Target, a phage tail protein from Entomomonas moraniae (possibly a single domain of it): MVAIEGILPYPIKYEGKLFKPPPDTPWIEIKHIPTTTEPLQTVEKLGGILQIDINHPLDTSAPKLLEDADKVKARLRPHVRFEYNGQSFTVRKVDYSQILIKDNYNVIHLSIYYKATINF

Starting nanobody: QVQLVESGGGLAQAGGSLRLSCAASGRTSSIKVTAWFRQPPGKEREFVAAGNFSYGRTYYADSVKGRFTISRDNAKNTVYLQMNSLKPEDTAVYYCAASLGYNPFYPEDLDYWGQGTQVTVSS

The two are predicted to dock like this:
């Protein structure tokens, strides 16, 4: 079982919690994006996305940011189980964006597509 | 189990300097971040500074940036807070704290606390 909070050694901004991003050091944002609220059907309707945004100061080189993204993807391979907010999930795949500039940071967005553990 | 012991507090004049020490003992290898917080008279405990020294990262509250420096002596398991250009507003009980995670900014993020040391800055 992988703990998301331990993969990279940076402070984390969580949904709904006060957080002022540090100006000169990397930090992470985690957002939970559940699938649409459609009726339950097959397995693809029982999942969602955990989005992890890795933020580096603008003077950070692209290879360093990509290295962090690769570390997260390597820990969250398909079929790996992870825990977030006391719930257990199974990785379907992990994709990440090209490097973007947002709010004075270089950012890469990781989308962790998951399925929920069915039994309680 | 980690024990943290602060020292170096006391009385200073405005514009003066003090150096606080935080000695850590026990299972210190599990500590990811060491932080200083302070509690001014009649106020809540507030963040001052922190260090993730294994990764060479430091964090400072805006009110102390440029005046205070956090550092660590690797050989002694001791973290320091060098406080320069002291102001009466810096008067507080200063606490050393440690986290098993990487967030040092709020009291609920810290797993271990020292007993505190008083710093008083006269005008």
């Amino acid at each position: 079982m992988v703990a998301i909070e331990g993969i990279l050694p940076y402070p984390i901004k969580y949904e709904g919690k006060l957080f002022k991003p540090p100006p000169d050091t990397p930090w992470i944002e985690i957002k939970h994006i559940p699938t649409t609220t459609e009726p339950l059907q097959t397995v693809e309707k029982l999942g969602g996305i955990l989005q992890i945004d890795i933020n580096h100061p603008l003077d950070t080189s692209a290879p360093k940011l990509l290295e962090d993204a690769d570390k997260v993807k390597a820990r969250l391979r398909p079929h790996v189980r992870f825990e977030y907010n006391g719930q257990s999930f199974t990785v379907r795949k992990v994709d990440y964006s090209q490097i973007l500039i947002k709010d004075n940071y270089n950012v890469i967005h990781l989308s962790i597509y998951y399925k929920a553990t069915i039994n309680f | 189990q980690v024990q943290l012991v602060e020292s170096g507090g006391g009385l200073a004049q405005a514009g003066g300097s003090l150096r606080l020490s935080c000695a850590a003992s026990g299972r210190t290898s599990s500590i990811k971040v060491t932080a200083w917080f302070r509690q001014p008279p009649g106020k809540e405990r507030e963040f001052v500074a922190a260090g993730n020294f294994s990764y060479g990262r430091t964090y400072y509250a805006d009110s102390v940036k440029g005046r205070f420096t956090i550092s660590r002596d690797n050989a002694k398991n001791t973290v320091y807070l060098q406080m320069n250009s002291l102001k009466p507003e810096d008067t507080a009980v200063y606490y050393c704290a440690a986290s098993l995670g990487y967030n040092p900014f709020y009291p609920e993020d810290l797993d271990y606390w020292g007993q505190g040391t008083q710093v008083t800055v006269s005008s």

The site is mostly proline-rich loop. One stretch runs from target Leu8 to Pro11, between helical Glu5 and strand residue Ile12, and another runs from Phe19 to Pro26. Residues are numbered sequentially along each chain, without an antibody scheme. All structures and binding effects here are computed rather than measured, and they may be mistaken.

The nanobody starts with CDR2 against target Pro9, Pro11, Pro22, Thr25 and Pro26, and CDR3 against Pro9 to Ile12 and Lys17 to Phe19. Its Asp62 and Asp109 form salt bridges with target Lys20 and Lys17, respectively.

The first mutant swaps Tyr59 to His in CDR2 and Phe105 to Ser in CDR3, and is predicted to bind far more weakly. Tyr59 lay against target Pro11, Pro22 and Thr25, and Phe105 against Pro11 and Phe19. The mutant cannot be placed reliably, so its contacts are unknown. Aromatic faces suit proline rings, and both replacements offer less nonpolar surface, though either could be responsible.

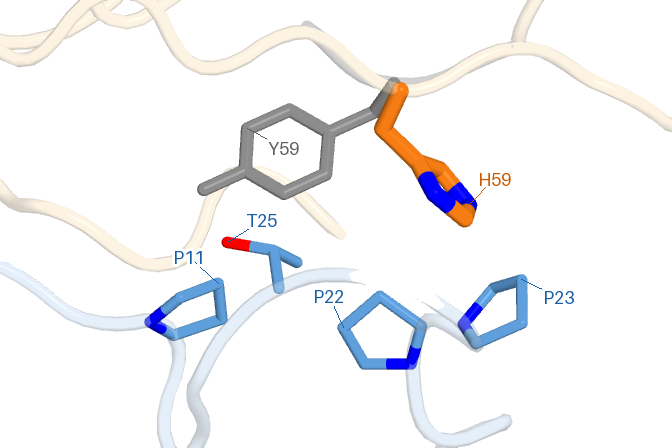
Tyr59 to His, laid onto the earlier pose near target Pro11, Pro22, Pro23 and Thr25, with the old side chain gray, the new one orange and the target's residues blue. Each close-up shows one of several predicted models, with close polar atoms joined by dashes; the text goes by what most predictions agree on, which may be fewer bonds.

With Tyr55 to Trp and Tyr59 to Trp, both in CDR2, computed binding goes down. Tyr55 rested on target Pro9, and neither tryptophan has a dependable position. Both positions stay aromatic, so the extra bulk may be the trouble at one or both.

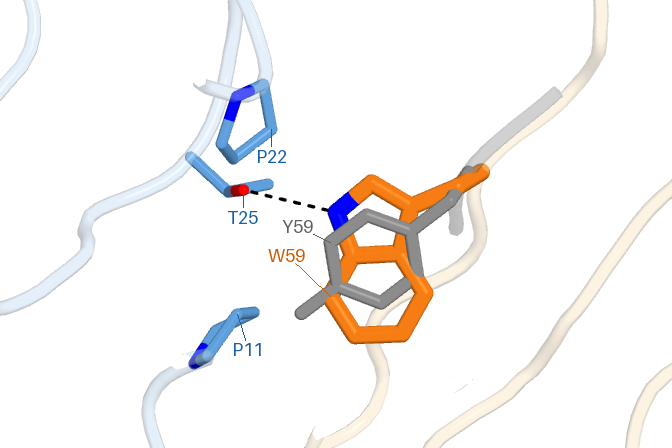
Tyr59 to Trp beside target Pro11, Pro22 and Thr25.

Tyr59 to Leu, on its own, sends computed binding sharply down. No clear binding mode replaces the one in which tyrosine met target Pro11, Pro22 and Thr25. Leucine is nonpolar but branched, which suggests that in this design hydrophobicity alone cannot stand in for the tyrosine.

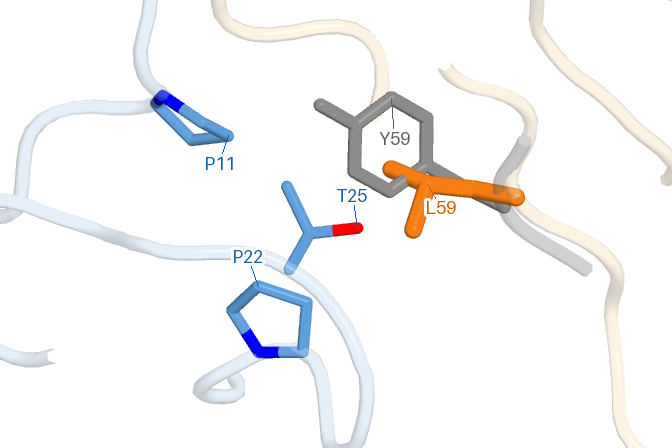
Tyr59 to Leu near target Pro11, Pro22 and Thr25.

A mutant pairing Tyr55 to Phe with Tyr59 to Leu is predicted to bind much more weakly. Its placement is uncertain, including whether Phe55 still reaches target Pro9. Leu59 alone gives a similar drop, so little is learned about position 55.

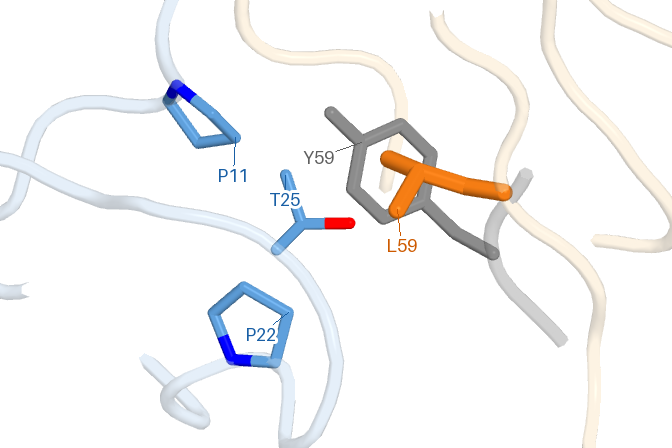
Tyr59 to Leu in the double mutant, with target Pro11, Pro22 and Thr25.

In CDR3, Tyr102 to Gln with Asn103 to Phe brings a large fall in computed binding. Tyr102 covered target Pro9 and Tyr10, while Asn103 touched Pro11 and hydrogen-bonded to the Ile12 backbone. The new arrangement is unresolved, but glutamine has no ring to lay on a proline and phenylalanine has no side-chain hydrogen-bonding group. Either loss could matter.

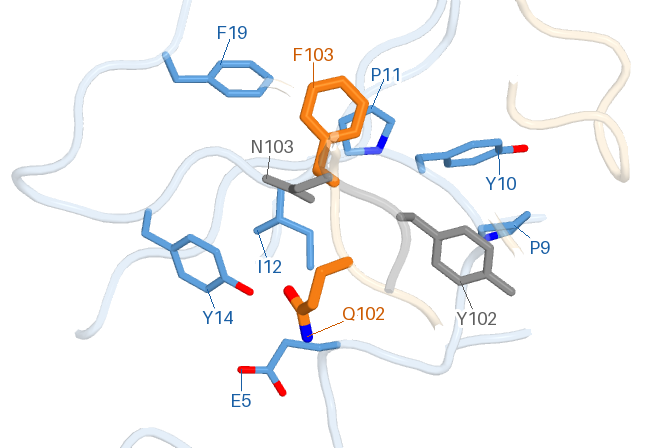
Tyr102 to Gln and Asn103 to Phe, laid onto the earlier pose by target Pro9, Tyr10, Pro11 and Ile12.

Tyr106 to Asp, also in CDR3, is predicted to bind far more weakly. The tyrosine leaned on target Leu18 and hydrogen-bonded to its backbone, and the mutant finds no convincing fit. Despite the lysines nearby, a carboxylate is probably costly to bury beside Leu18 and Phe19.

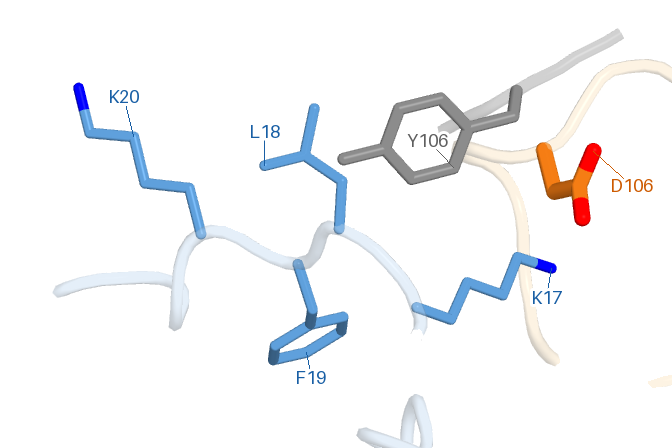
Tyr106 to Asp, laid onto the earlier pose by target Lys17, Leu18, Phe19 and Lys20.

Tyr55 to Phe alone leaves computed binding about the same. The ring still sits on target Pro9, so the hydroxyl appears dispensable. The salt bridge from binder Asp109 to target Lys17 disappears with no evident cost. The starting nanobody remains the best design so far.

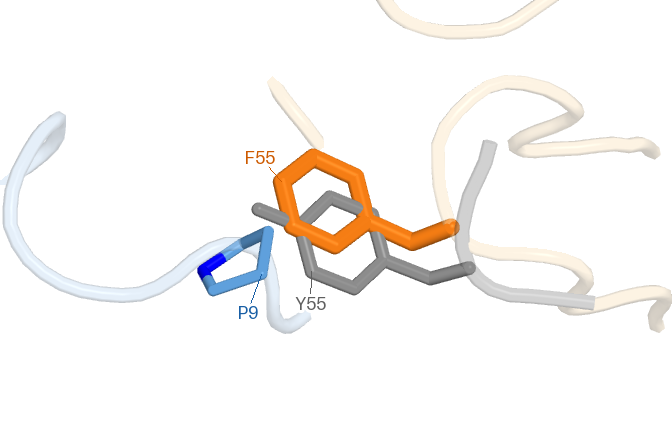
Tyr55 to Phe next to target Pro9.

Computed binding drops steeply when Phe105 to Arg is combined with Glu108 to Met in CDR3. Phe105 lay on target Pro11 and Phe19, whereas Glu108 only grazed Lys17. No trustworthy complex emerges. Putting a charge on that nonpolar patch seems the likelier cause, but the swaps are not separated.

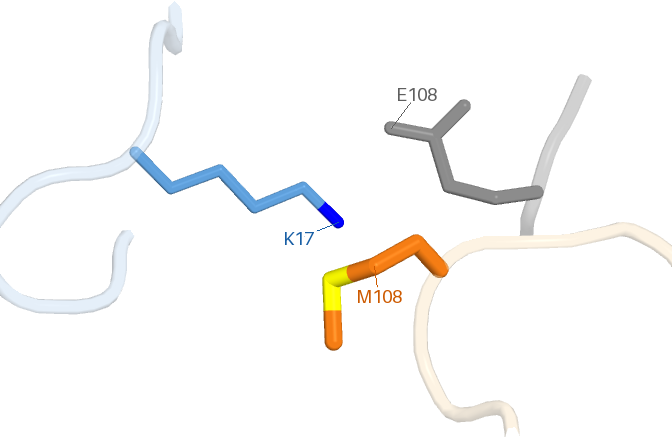
Glu108 to Met, laid onto the earlier pose near target Lys17.

The mutant with Tyr106 to Ile and Asp109 to Glu is expected to bind much more weakly. The old residues engaged target Leu18 and Lys17, respectively, and the new ones cannot be located with confidence. Isoleucine stays nonpolar and glutamate keeps the charge, so the contacts do not explain the size of the drop.

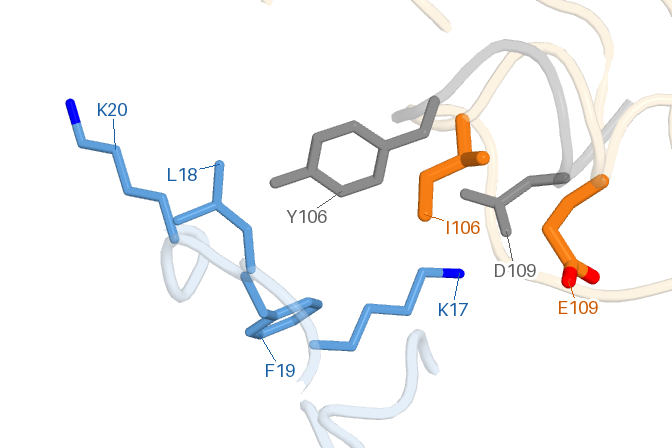
Tyr106 to Ile and Asp109 to Glu, laid onto the earlier pose by target Lys17 to Lys20.

Ser54 to Arg in CDR2, with Pro104 to Trp in CDR3, is predicted to bind more tightly. Neither old residue had a consistent target contact, and Arg54 has none either. Trp104 brushes target Pro11 and Pro22 as binder Tyr59 lets go of them. Binder Phe105 gains target Lys20, which loses its salt bridge to Asp62. The indole may be taking over the prolines, though the gain belongs to the pair. Both swaps carry forward in the best design so far.

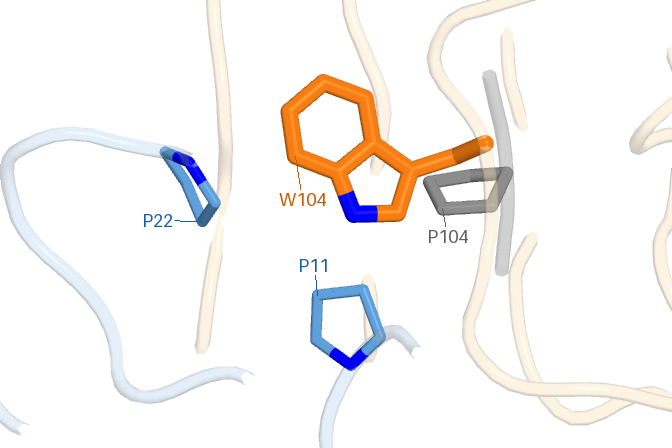
Pro104 to Trp beside target Pro11 and Pro22.

On that background, Tyr106 to Glu with Pro107 to Val takes computed binding far down. Tyr106 now lay on target Leu18 and Phe19, and Pro107 had no lasting contact. The mutant's position is unclear. An acid at 106 may again suit this patch poorly, and removing the proline could also loosen CDR3.

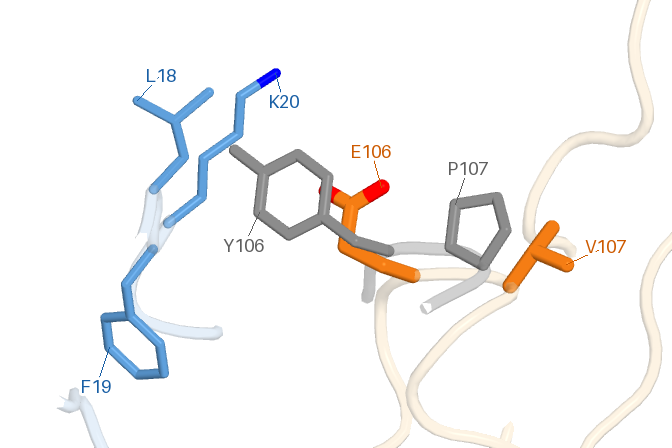
Tyr106 to Glu and Pro107 to Val near target Leu18, Phe19 and Lys20.

With Tyr106 to Leu alone, computed binding goes up. Leucine keeps tyrosine's contacts with target Leu18 and Phe19 and adds Lys20, while binder Phe105 extends onto Pro21, Pro22 and Pro23. A smaller nonpolar neighbor plausibly lets that ring settle along the prolines. Leu106 joins the best design so far.

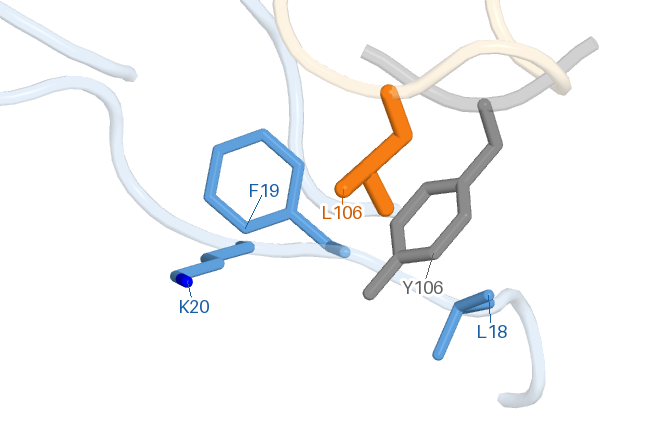
Tyr106 to Leu beside target Leu18, Phe19 and Lys20.

Tyr59 to Ile with Tyr102 to Ile is predicted to bind far more weakly. Tyr59 by now touched only target Thr25, while Tyr102 still covered Pro9 and Tyr10. Neither isoleucine can be placed securely. Losing the ring at 102 looks the greater sacrifice, although this pair cannot prove it.

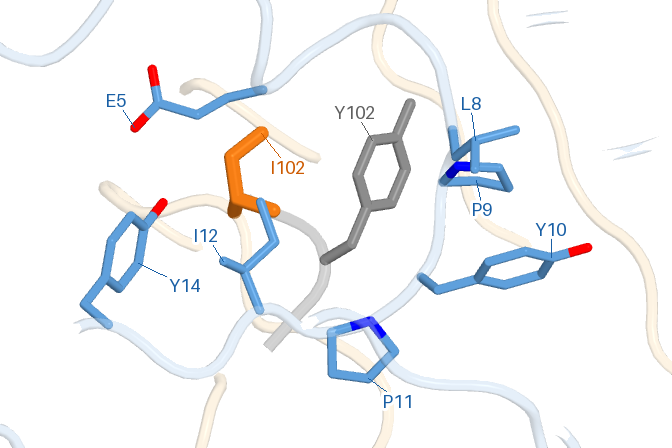
Tyr102 to Ile among target Leu8, Pro9, Tyr10 and Pro11.

Computed binding goes up with Tyr59 to Thr and Leu106 to Val. Where tyrosine simply touched target Thr25, threonine hydrogen-bonds to it and contacts Pro23. Val106 gives up leucine's hold on Leu18, Phe19 and Lys20. Binder Asn52 regains a hydrogen bond to the Pro9 backbone and Arg57 meets Pro26, while Asn103 loses a packing contact with Ile12. With Trp104 by the prolines, a small polar residue at 59 may let CDR2 seat better, but neither swap is tested alone. Both enter the best design so far.

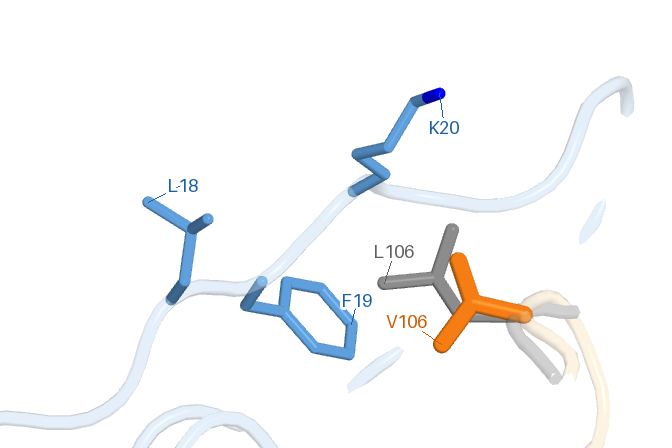
Leu106 to Val near target Leu18, Phe19 and Lys20.

Swapping Arg57 to Val and Thr59 to His in CDR2 lowers computed binding greatly. Arg57 lay against target Tyr10 and Pro26, and Thr59 engaged Pro23 and Thr25. No reliable pose remains. Valine probably lacks arginine's reach, and histidine may not fit threonine's space.

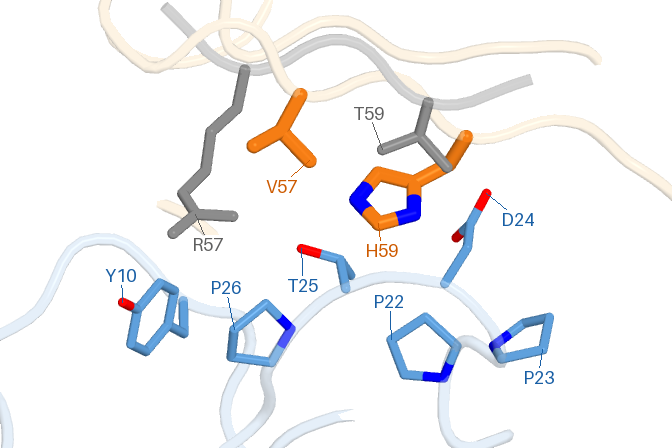
Arg57 to Val and Thr59 to His near target Tyr10 and Pro22 to Pro26.

Tyr102 to Thr alone is predicted to bind much more weakly. Threonine still touches target Pro9, but trades packing against Tyr10 for a hydrogen bond to its backbone. CDR2 suffers too: Asn52 loses its bond to Pro9, Arg57 leaves Pro26 and Thr59 leaves Pro23. The ring at 102 therefore seems to steady the wider interface.

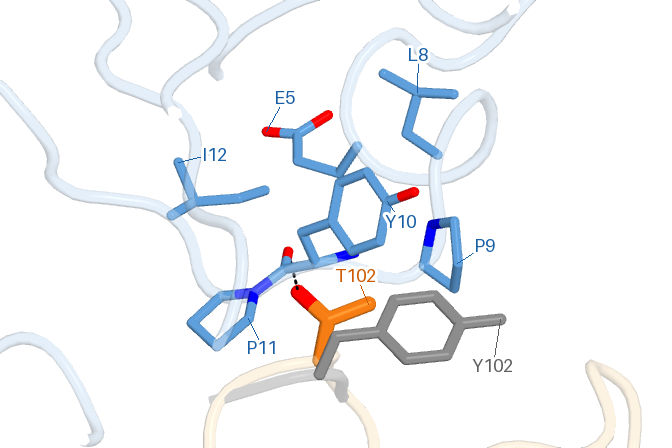
Tyr102 to Thr among target Leu8, Pro9, Tyr10 and Pro11.

The best design overall carries Ser54 to Arg, Tyr59 to Thr, Pro104 to Trp and Tyr106 to Val. It has a confidently modelled interface and is predicted to bind far more tightly than the start.

Its sequence: QVQLVESGGGLAQAGGSLRLSCAASGRTSSIKVTAWFRQPPGKEREFVAAGNFRYGRTTYADSVKGRFTISRDNAKNTVYLQMNSLKPEDTAVYYCAASLGYNWFVPEDLDYWGQGTQVTVSS

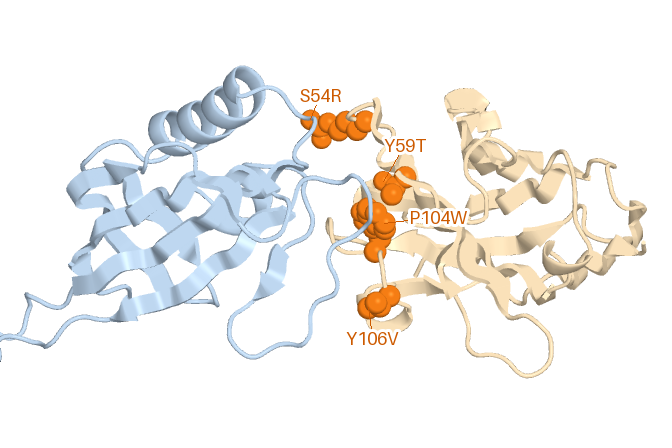
The whole final complex, with the target pale blue, the binder pale orange and the side chains that differ from the start as orange spheres.

The predictions favor aromatic rings laid over this target's prolines: binder Tyr102 on target Pro9 and Tyr10, Trp104 on Pro11 and Pro22, and Phe105 along Lys20 to Pro23. Tyr102 has the most direct support. At 55, either tyrosine or phenylalanine covers Pro9.

Around those rings, the favored design uses small polar side chains, with binder Asn52 and Asn103 bonding to the target backbone at Pro9 and Ile12, and Thr59 to Thr25. The long Arg57 reaches Tyr10 and Pro26. Position 59 appears to depend on context, since threonine is seen only alongside Trp104 and Val106. At 106 the predictions favor leucine or valine, which need not touch the target, although isoleucine fares badly when paired with Glu109.

The starting salt bridges look expendable, and the final model instead pairs binder Lys65 with target Asp24. The predictions argue against acids at 106, leucine at 59 in the starting design and removing the ring at 102. On evidence from paired swaps only, they also discourage polar or charged residues at 105 and shortening Arg57.